# Tuning a nanobody against a YcfA-like protein

The target was a YcfA-like protein, or possibly one domain of it. Its binding site lay mostly on beta strands, where hydrophobic and basic side chains sat close together, with loops and helical residues completing the surface.

Target sequence: MSKLSICDSKTMIKILMLLGFKELRQKGSHKFFINDKGLTTVIPVHNEDLTRGLIRKILKDINITIDEYEKLKKSI

Starting nanobody (VHH): EVQLVESGGGLVQPGRSLTLSCAASGFTVEDYIGGWYRQAPGKQRELVAAIDGSKTTSADSVKGRFTISRDNAKNSIYLQMNSLRPEDTALYYCAAIEFLTEKKYWGQGTQVTVSS

Modelled complex:
Amino acid sequence: MSKLSICDSKTMIKILMLLGFKELRQKGSHKFFINDKGLTTVIPVHNEDLTRGLIRKILKDINITIDEYEKLKKSI
Amino acid sequence: EVQLVESGGGLVQPGRSLTLSCAASGFTVEDYIGGWYRQAPGKQRELVAAIDGSKTTSADSVKGRFTISRDNAKNSIYLQMNSLRPEDTALYYCAAIEFLTEKKYWGQGTQVTVSS
Repeated sequence: MSKLSICDSKTMIKILMLLGFKELRQKGSHKFFINDKGLTTVIPVHNEDLTRGLIRKILKDINITIDEYEKLKKSI
Repeated sequence: EVQLVESGGGLVQPGRSLTLSCAASGFTVEDYIGGWYRQAPGKQRELVAAIDGSKTTSADSVKGRFTISRDNAKNSIYLQMNSLRPEDTALYYCAAIEFLTEKKYWGQGTQVTVSS
């Protein structure tokens, strides 16, 4: 239960940029990101925290572990 | 119903140019993010370039040499490949990517071989 910490979209986007992702498109409140490996993910941009389910989906999309995510989050 | 058909691959000498074409049917390319990916033997598939509207991005390894474009009237996506190198040798795939779901649709691929 003390594994995945919650963050907001701004923090997640910073993590994506550290991992080499670039924003290609925004449609409404959603931003599409892609990197040189061709991995993609979509971030809803709101002032509120992302749900745990969405964070888990994003981590799978970008192929990082919870430990890696927690490390990157700490470095921001 | 969704189909992507690549063409334009071949054997070329280093330093030469090729244009790859991708004809789409069953959907409108304008509504999707368009992409070119490549896969060399023994390597993972990687992004070459992506296009959405007038905005494009390309992998660092091809930046300045490859240009993606789109022709909405012909429902087609193109890759202009200049200054080709042996390391560009790969099977090149056209992709269409749904924005929200990120589902990717792929063509069968077209082989590009750069050899002296």

All structures and effects on binding here were computed, and none was tested experimentally. Numbering runs sequentially along each chain, not by an antibody scheme.

## CDR2 and the target's L24 and R25

Step 1 was D52W+L100I in the binder, and the predicted binding verdict was worse. CDR2's D52 had rested against target L24 and R25, forming a salt bridge with the arginine, while CDR3's L100 touched target H30. The mutant could not be placed reliably, so neither mutation could be singled out.

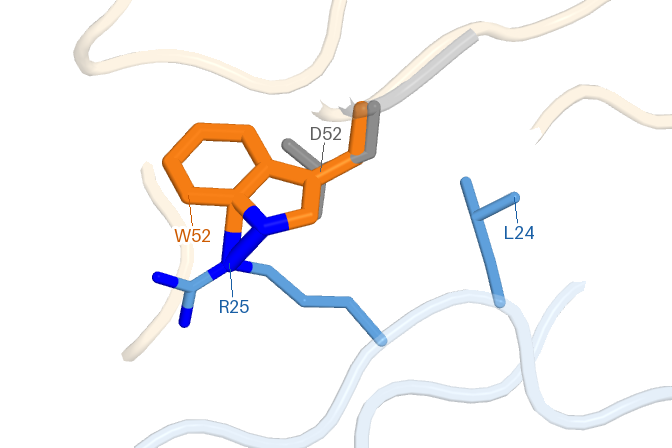
D52W beside target L24 and R25, with the old side chain gray, the new one orange and target residues blue. The close-ups each come from a single predicted structure, whose polar contacts are dashed; some don't hold up in repeat predictions, and the text doesn't count them.

Following S58Y in step 2, the modeled complex was less stable. This CDR2 position only grazed the target with either side chain, but binder L47, A59 and D60 each lost a contact with target D36. The starting design remained the running best.

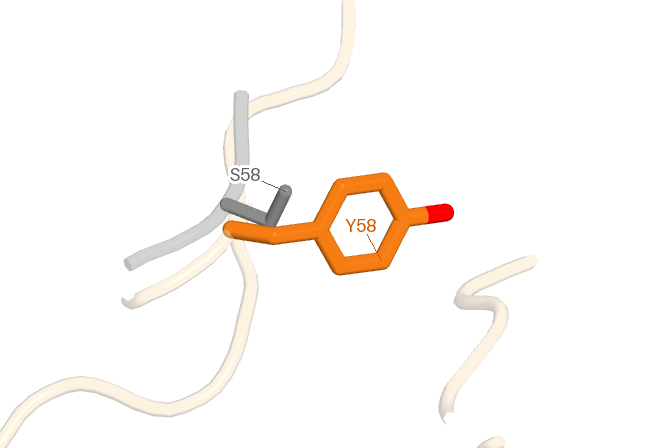
S58Y, with no target residue near enough to draw.

Edited by D52G+S58Y in step 3, the binder was expected to bind more strongly, and it became the running best. Glycine gave up the salt bridge, and Y58 made no steady contact. However, CDR1 gained backbone hydrogen bonds, from E30 and Y32 to target R25 and from D31 to target K27. Since S58Y alone had hurt, the gain pointed to D52G. Removing the side chain probably let R25 settle against the CDR1 backbone.

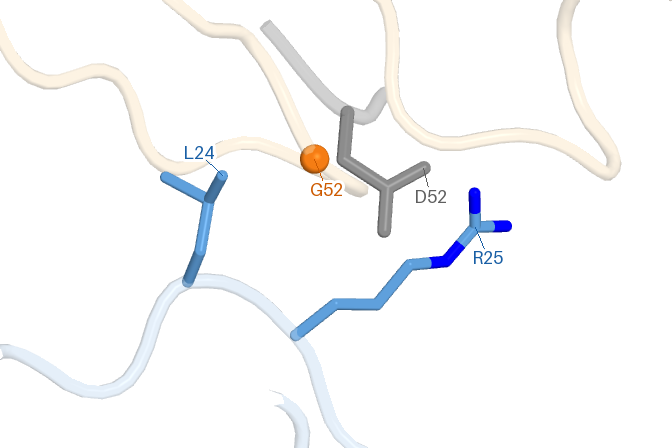
D52G beside target L24 and R25.

## CDR3 and the target's K57 and D61

For E102Q in step 4, the predicted verdict was improved binding, and the mutation was kept. Binder E102 had formed a salt bridge with target K57 but sat near the like-charged D61. Glutamine hydrogen-bonded to both and still lay along target T40, T41 and V42. An amide can both donate and accept hydrogen bonds, which may have suited this spot between opposite charges.

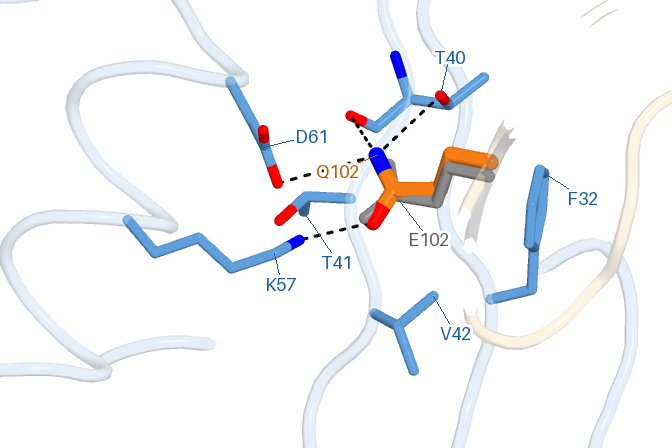
E102Q among target T40, T41, V42, K57 and D61.

## The CDR loops along the target's strands

After D31L+A50Y in step 5, the computed complex was far less stable. Binder position 31 lost its backbone hydrogen bond to target K27. In CDR2, Y50 pressed against target L24 and I34, which alanine had only brushed, while binder T57 and L47 lost their respective contacts with them. The ring may have crowded its neighbors out, though the two mutations were not separated.

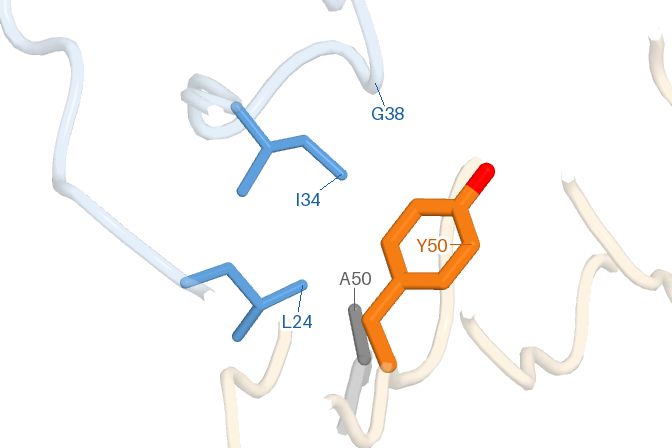
A50Y beside target L24, I34 and G38.

With D31K+K104R in step 6, the binder was predicted to bind about as strongly, and the running best stood. K31 kept the bond to target K27 despite the charge reversal, as a backbone contact can. CDR3's R104 gained hydrogen bonds to target G38 and T40, and binder E30 a salt bridge to R25. Binder Q102 lost its bond to target K57, perhaps offsetting these gains.

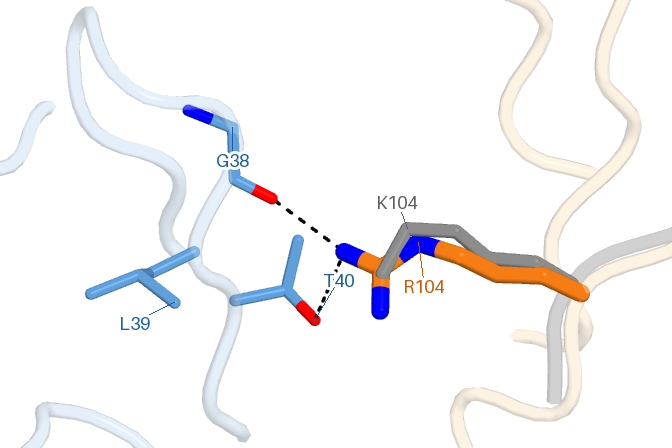
K104R beside target G38, L39 and T40.

Step 7 was G34S+G52S, and predicted binding worsened. CDR1's S34, like the glycine before it, made no lasting target contact. S52 touched target L24 and hydrogen-bonded to R25, but the backbone bonds from binder D31 and Y32 disappeared. Even a small side chain at 52 may have competed with CDR1, although G34S could also have contributed.

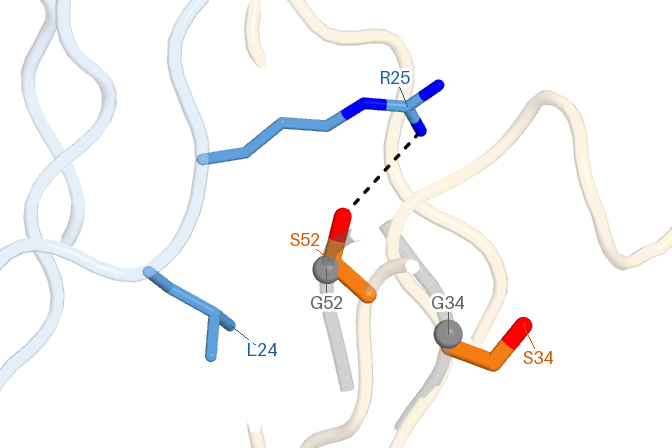
G52S and G34S with target L24 and R25.

Following E30Y in step 8, the modeled complex was about equally stable, so the mutation was dropped. This CDR1 position kept its backbone hydrogen bond to target R25, and the tyrosine's added packing against that arginine brought no clear benefit.

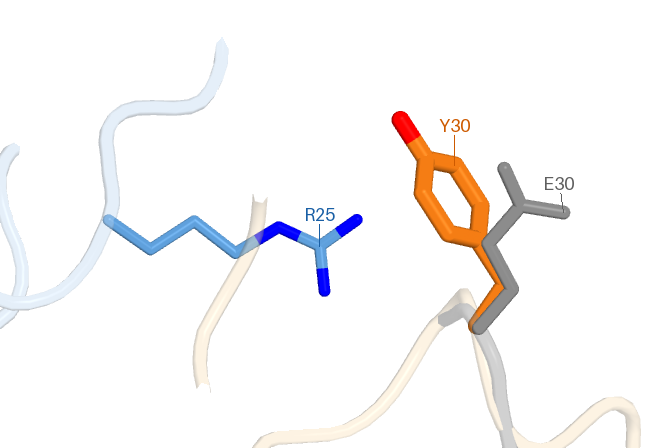
E30Y beside target R25.

Carrying I51W+L100I in step 9, the binder was expected to bind less strongly. CDR2 position 51 still only skimmed target L24, and I100 met target H30 as leucine had. Elsewhere, binder Y37 and G52 gained hydrogen bonds while Q102 lost its bond to the target's T40 backbone. These contacts did not clearly explain the decline.

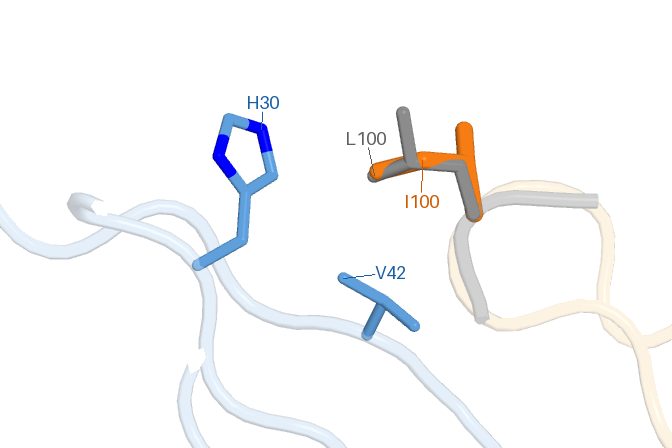
L100I beside target H30 and V42.

For Y32E+T56L in step 10, the predicted verdict was steady binding, and neither mutation was retained. E32 preserved the backbone hydrogen bond to target R25, suggesting that this contact did not need the ring. In CDR2, L56 stayed at the fringe of target L24, as threonine had.

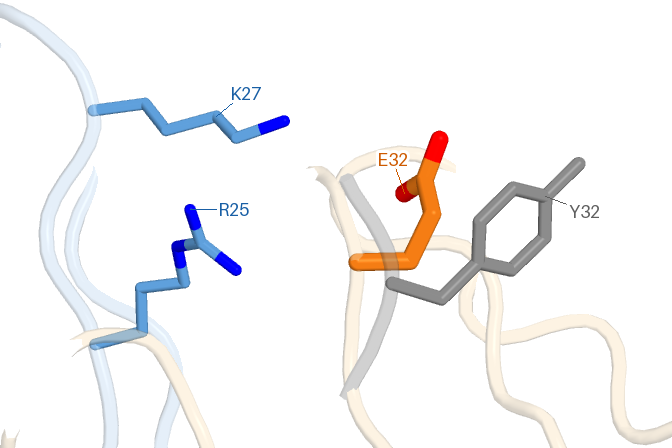
Y32E beside target R25 and K27.

## The basic patch at R25 and K27, and its surroundings

After T57Q+F99D in step 11, the computed complex was more stable, and this became the running best. CDR2's T57 had touched target L24, whereas Q57 reached K22, I34, N35 and D36 and hydrogen-bonded to the I34 backbone. CDR3's F99 had spread over target R25, Q26, K27, H30, K31 and F32. D99 traded most of that packing for salt bridges with R25 and K27. An acid plausibly suited so basic a patch, but the credit belonged to the pair of mutations.

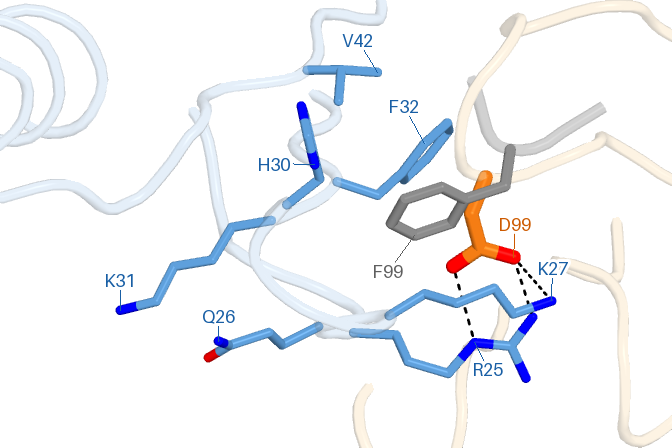
F99D among target R25, Q26, K27, H30, K31 and F32.

Edited by D31Y in step 12, the binder was predicted to bind about as strongly, and D31 stayed. Both residues bonded to target R25 and K27 through their backbone, which probably explained why such different side chains were tolerated.

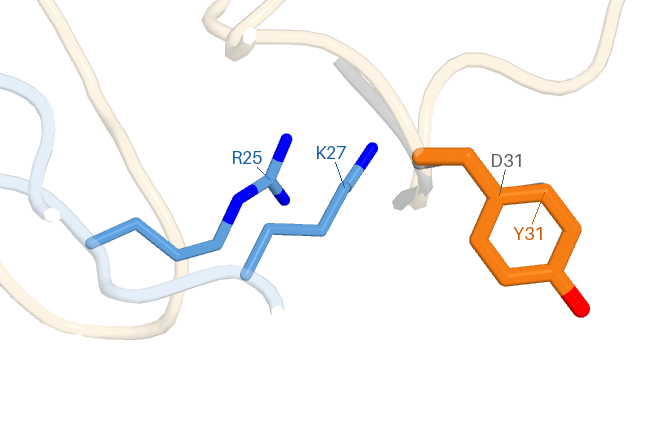
D31Y beside target R25 and K27.

Step 13 was E30V+G53P, and the computed binding verdict was worse. V30 kept its backbone bond to target R25. CDR2's P53 now leaned on that arginine, which glycine had hardly touched, and binder Y32 lost its bond to it. Proline's bulk or rigidity may have disturbed the arrangement, though it was not tested alone.

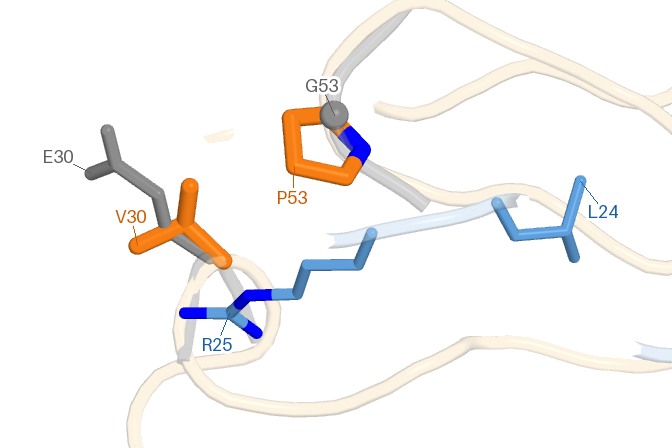
G53P and E30V with target L24 and R25.

Following Q102D in step 14, the modeled complex was about equally stable, and Q102 was retained. The shorter aspartate held on to target T40, but lost the hydrogen bonds to K57 and D61 and put a negative charge near D61 again. New bonds from binder Y37 to target G38 and from binder K104 to T40 may have compensated. Charge repulsion alone therefore seemed an incomplete explanation for step 4.

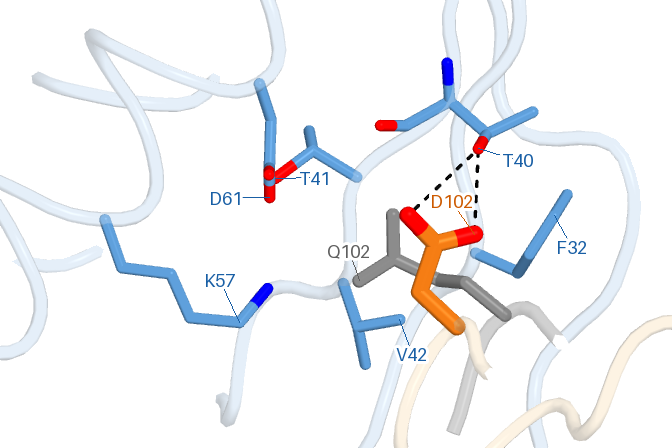
Q102D among target T40, T41, V42, K57 and D61.

With Q57V in step 15, the binder was expected to bind about as strongly, leaving the running best unchanged. Valine kept the packing against target K22 and I34 but gave up N35, D36 and the hydrogen bond. That suggested the glutamine's polar contact was dispensable.

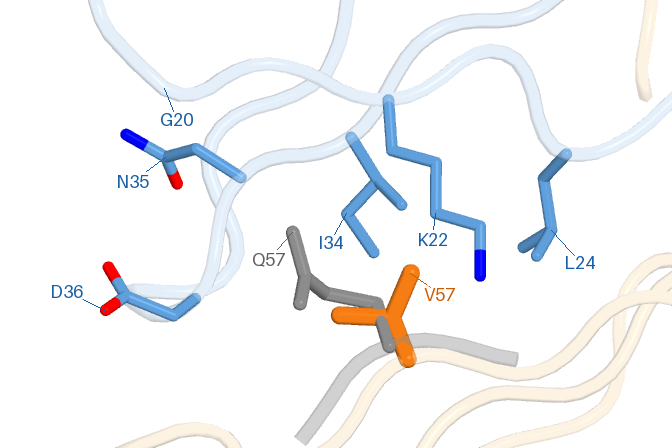
Q57V among target K22, L24, I34, N35 and D36.

For D99M+Q102I in step 16, predicted binding worsened. Both hydrophobic side chains found plenty of surface to lie against, including target F32. However, position 99 lost its salt bridges, position 102 its hydrogen bonds, and binder D31 its backbone bonds to target R25 and K27. Packing apparently could not replace these polar contacts, although each mutation's share was unclear.

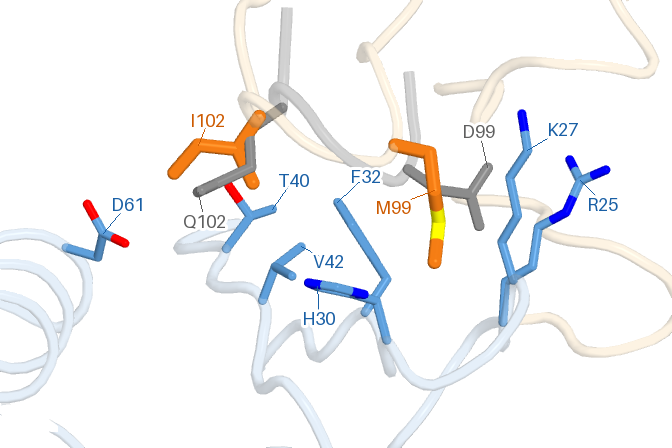
Q102I and D99M with target R25, K27, F32, T40, V42 and D61.

## CDR2 along the target's K22 to R25 stretch

After G52L in step 17, the computed complex was far less stable. Leucine made direct contact with target L24, R25 and F32, where glycine had made almost none, but binder E30 and D31 lost their backbone bonds to the basic patch. This single mutation strongly suggested that the space at 52 was worth more empty than filled.

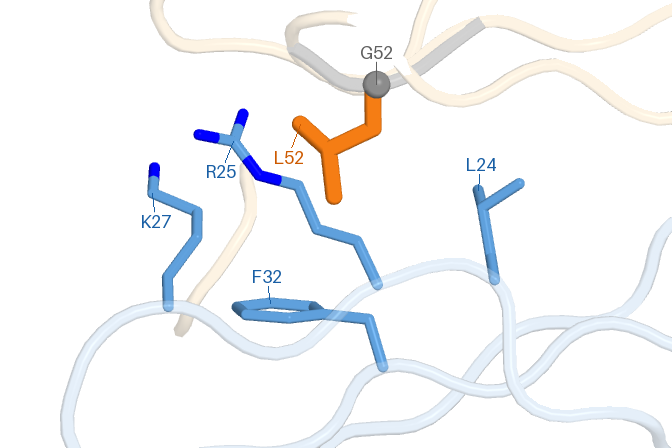
G52L with target L24, R25, K27 and F32, the old binder laid onto the new pose.

Carrying T56M in step 18, the binder was predicted to bind about as strongly, and the mutation was not kept. T56 had only brushed target K22 and L24. M56 added a backbone hydrogen bond to K22, with no evident payoff.

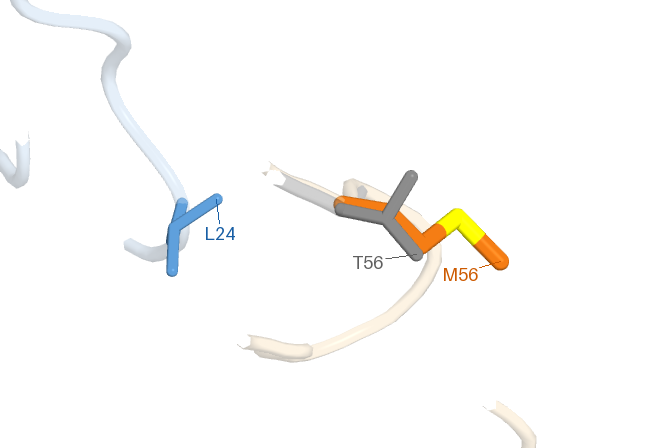
T56M beside target L24.

## The whole interface

The overall best was the design from step 11, carrying D52G+T57Q+S58Y+F99D+E102Q. It was predicted to bind far better than the start, with a confidently modeled interface.

Final sequence: EVQLVESGGGLVQPGRSLTLSCAASGFTVEDYIGGWYRQAPGKQRELVAAIGGSKTQYADSVKGRFTISRDNAKNSIYLQMNSLRPEDTALYYCAAIEDLTQKKYWGQGTQVTVSS

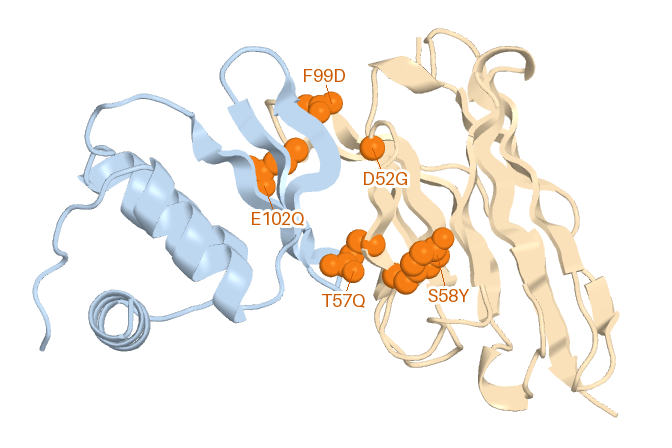
The final complex, with the target pale blue, the binder pale orange and side chains that differ from the start as orange spheres.

The predictions favored a binder organized around target R25 and K27, held by the backbone of CDR1 residues 30 to 32 and, in the best design, by aspartate at 99. Those CDR1 side chains tolerated several substitutions, but position 52 did best as glycine. Hydrophobic contacts came from binder I33 and I97 on target F32, L47 on target I34, and L100 on target H30. Glutamine or valine served at binder position 57, and glutamine or aspartate at 102.

The models disfavored filling the space at 52, even when that added contacts. On the weaker evidence of paired mutations, they also argued against large aromatics at 50 or 51, proline at 53, isoleucine at 100, and making both 99 and 102 hydrophobic.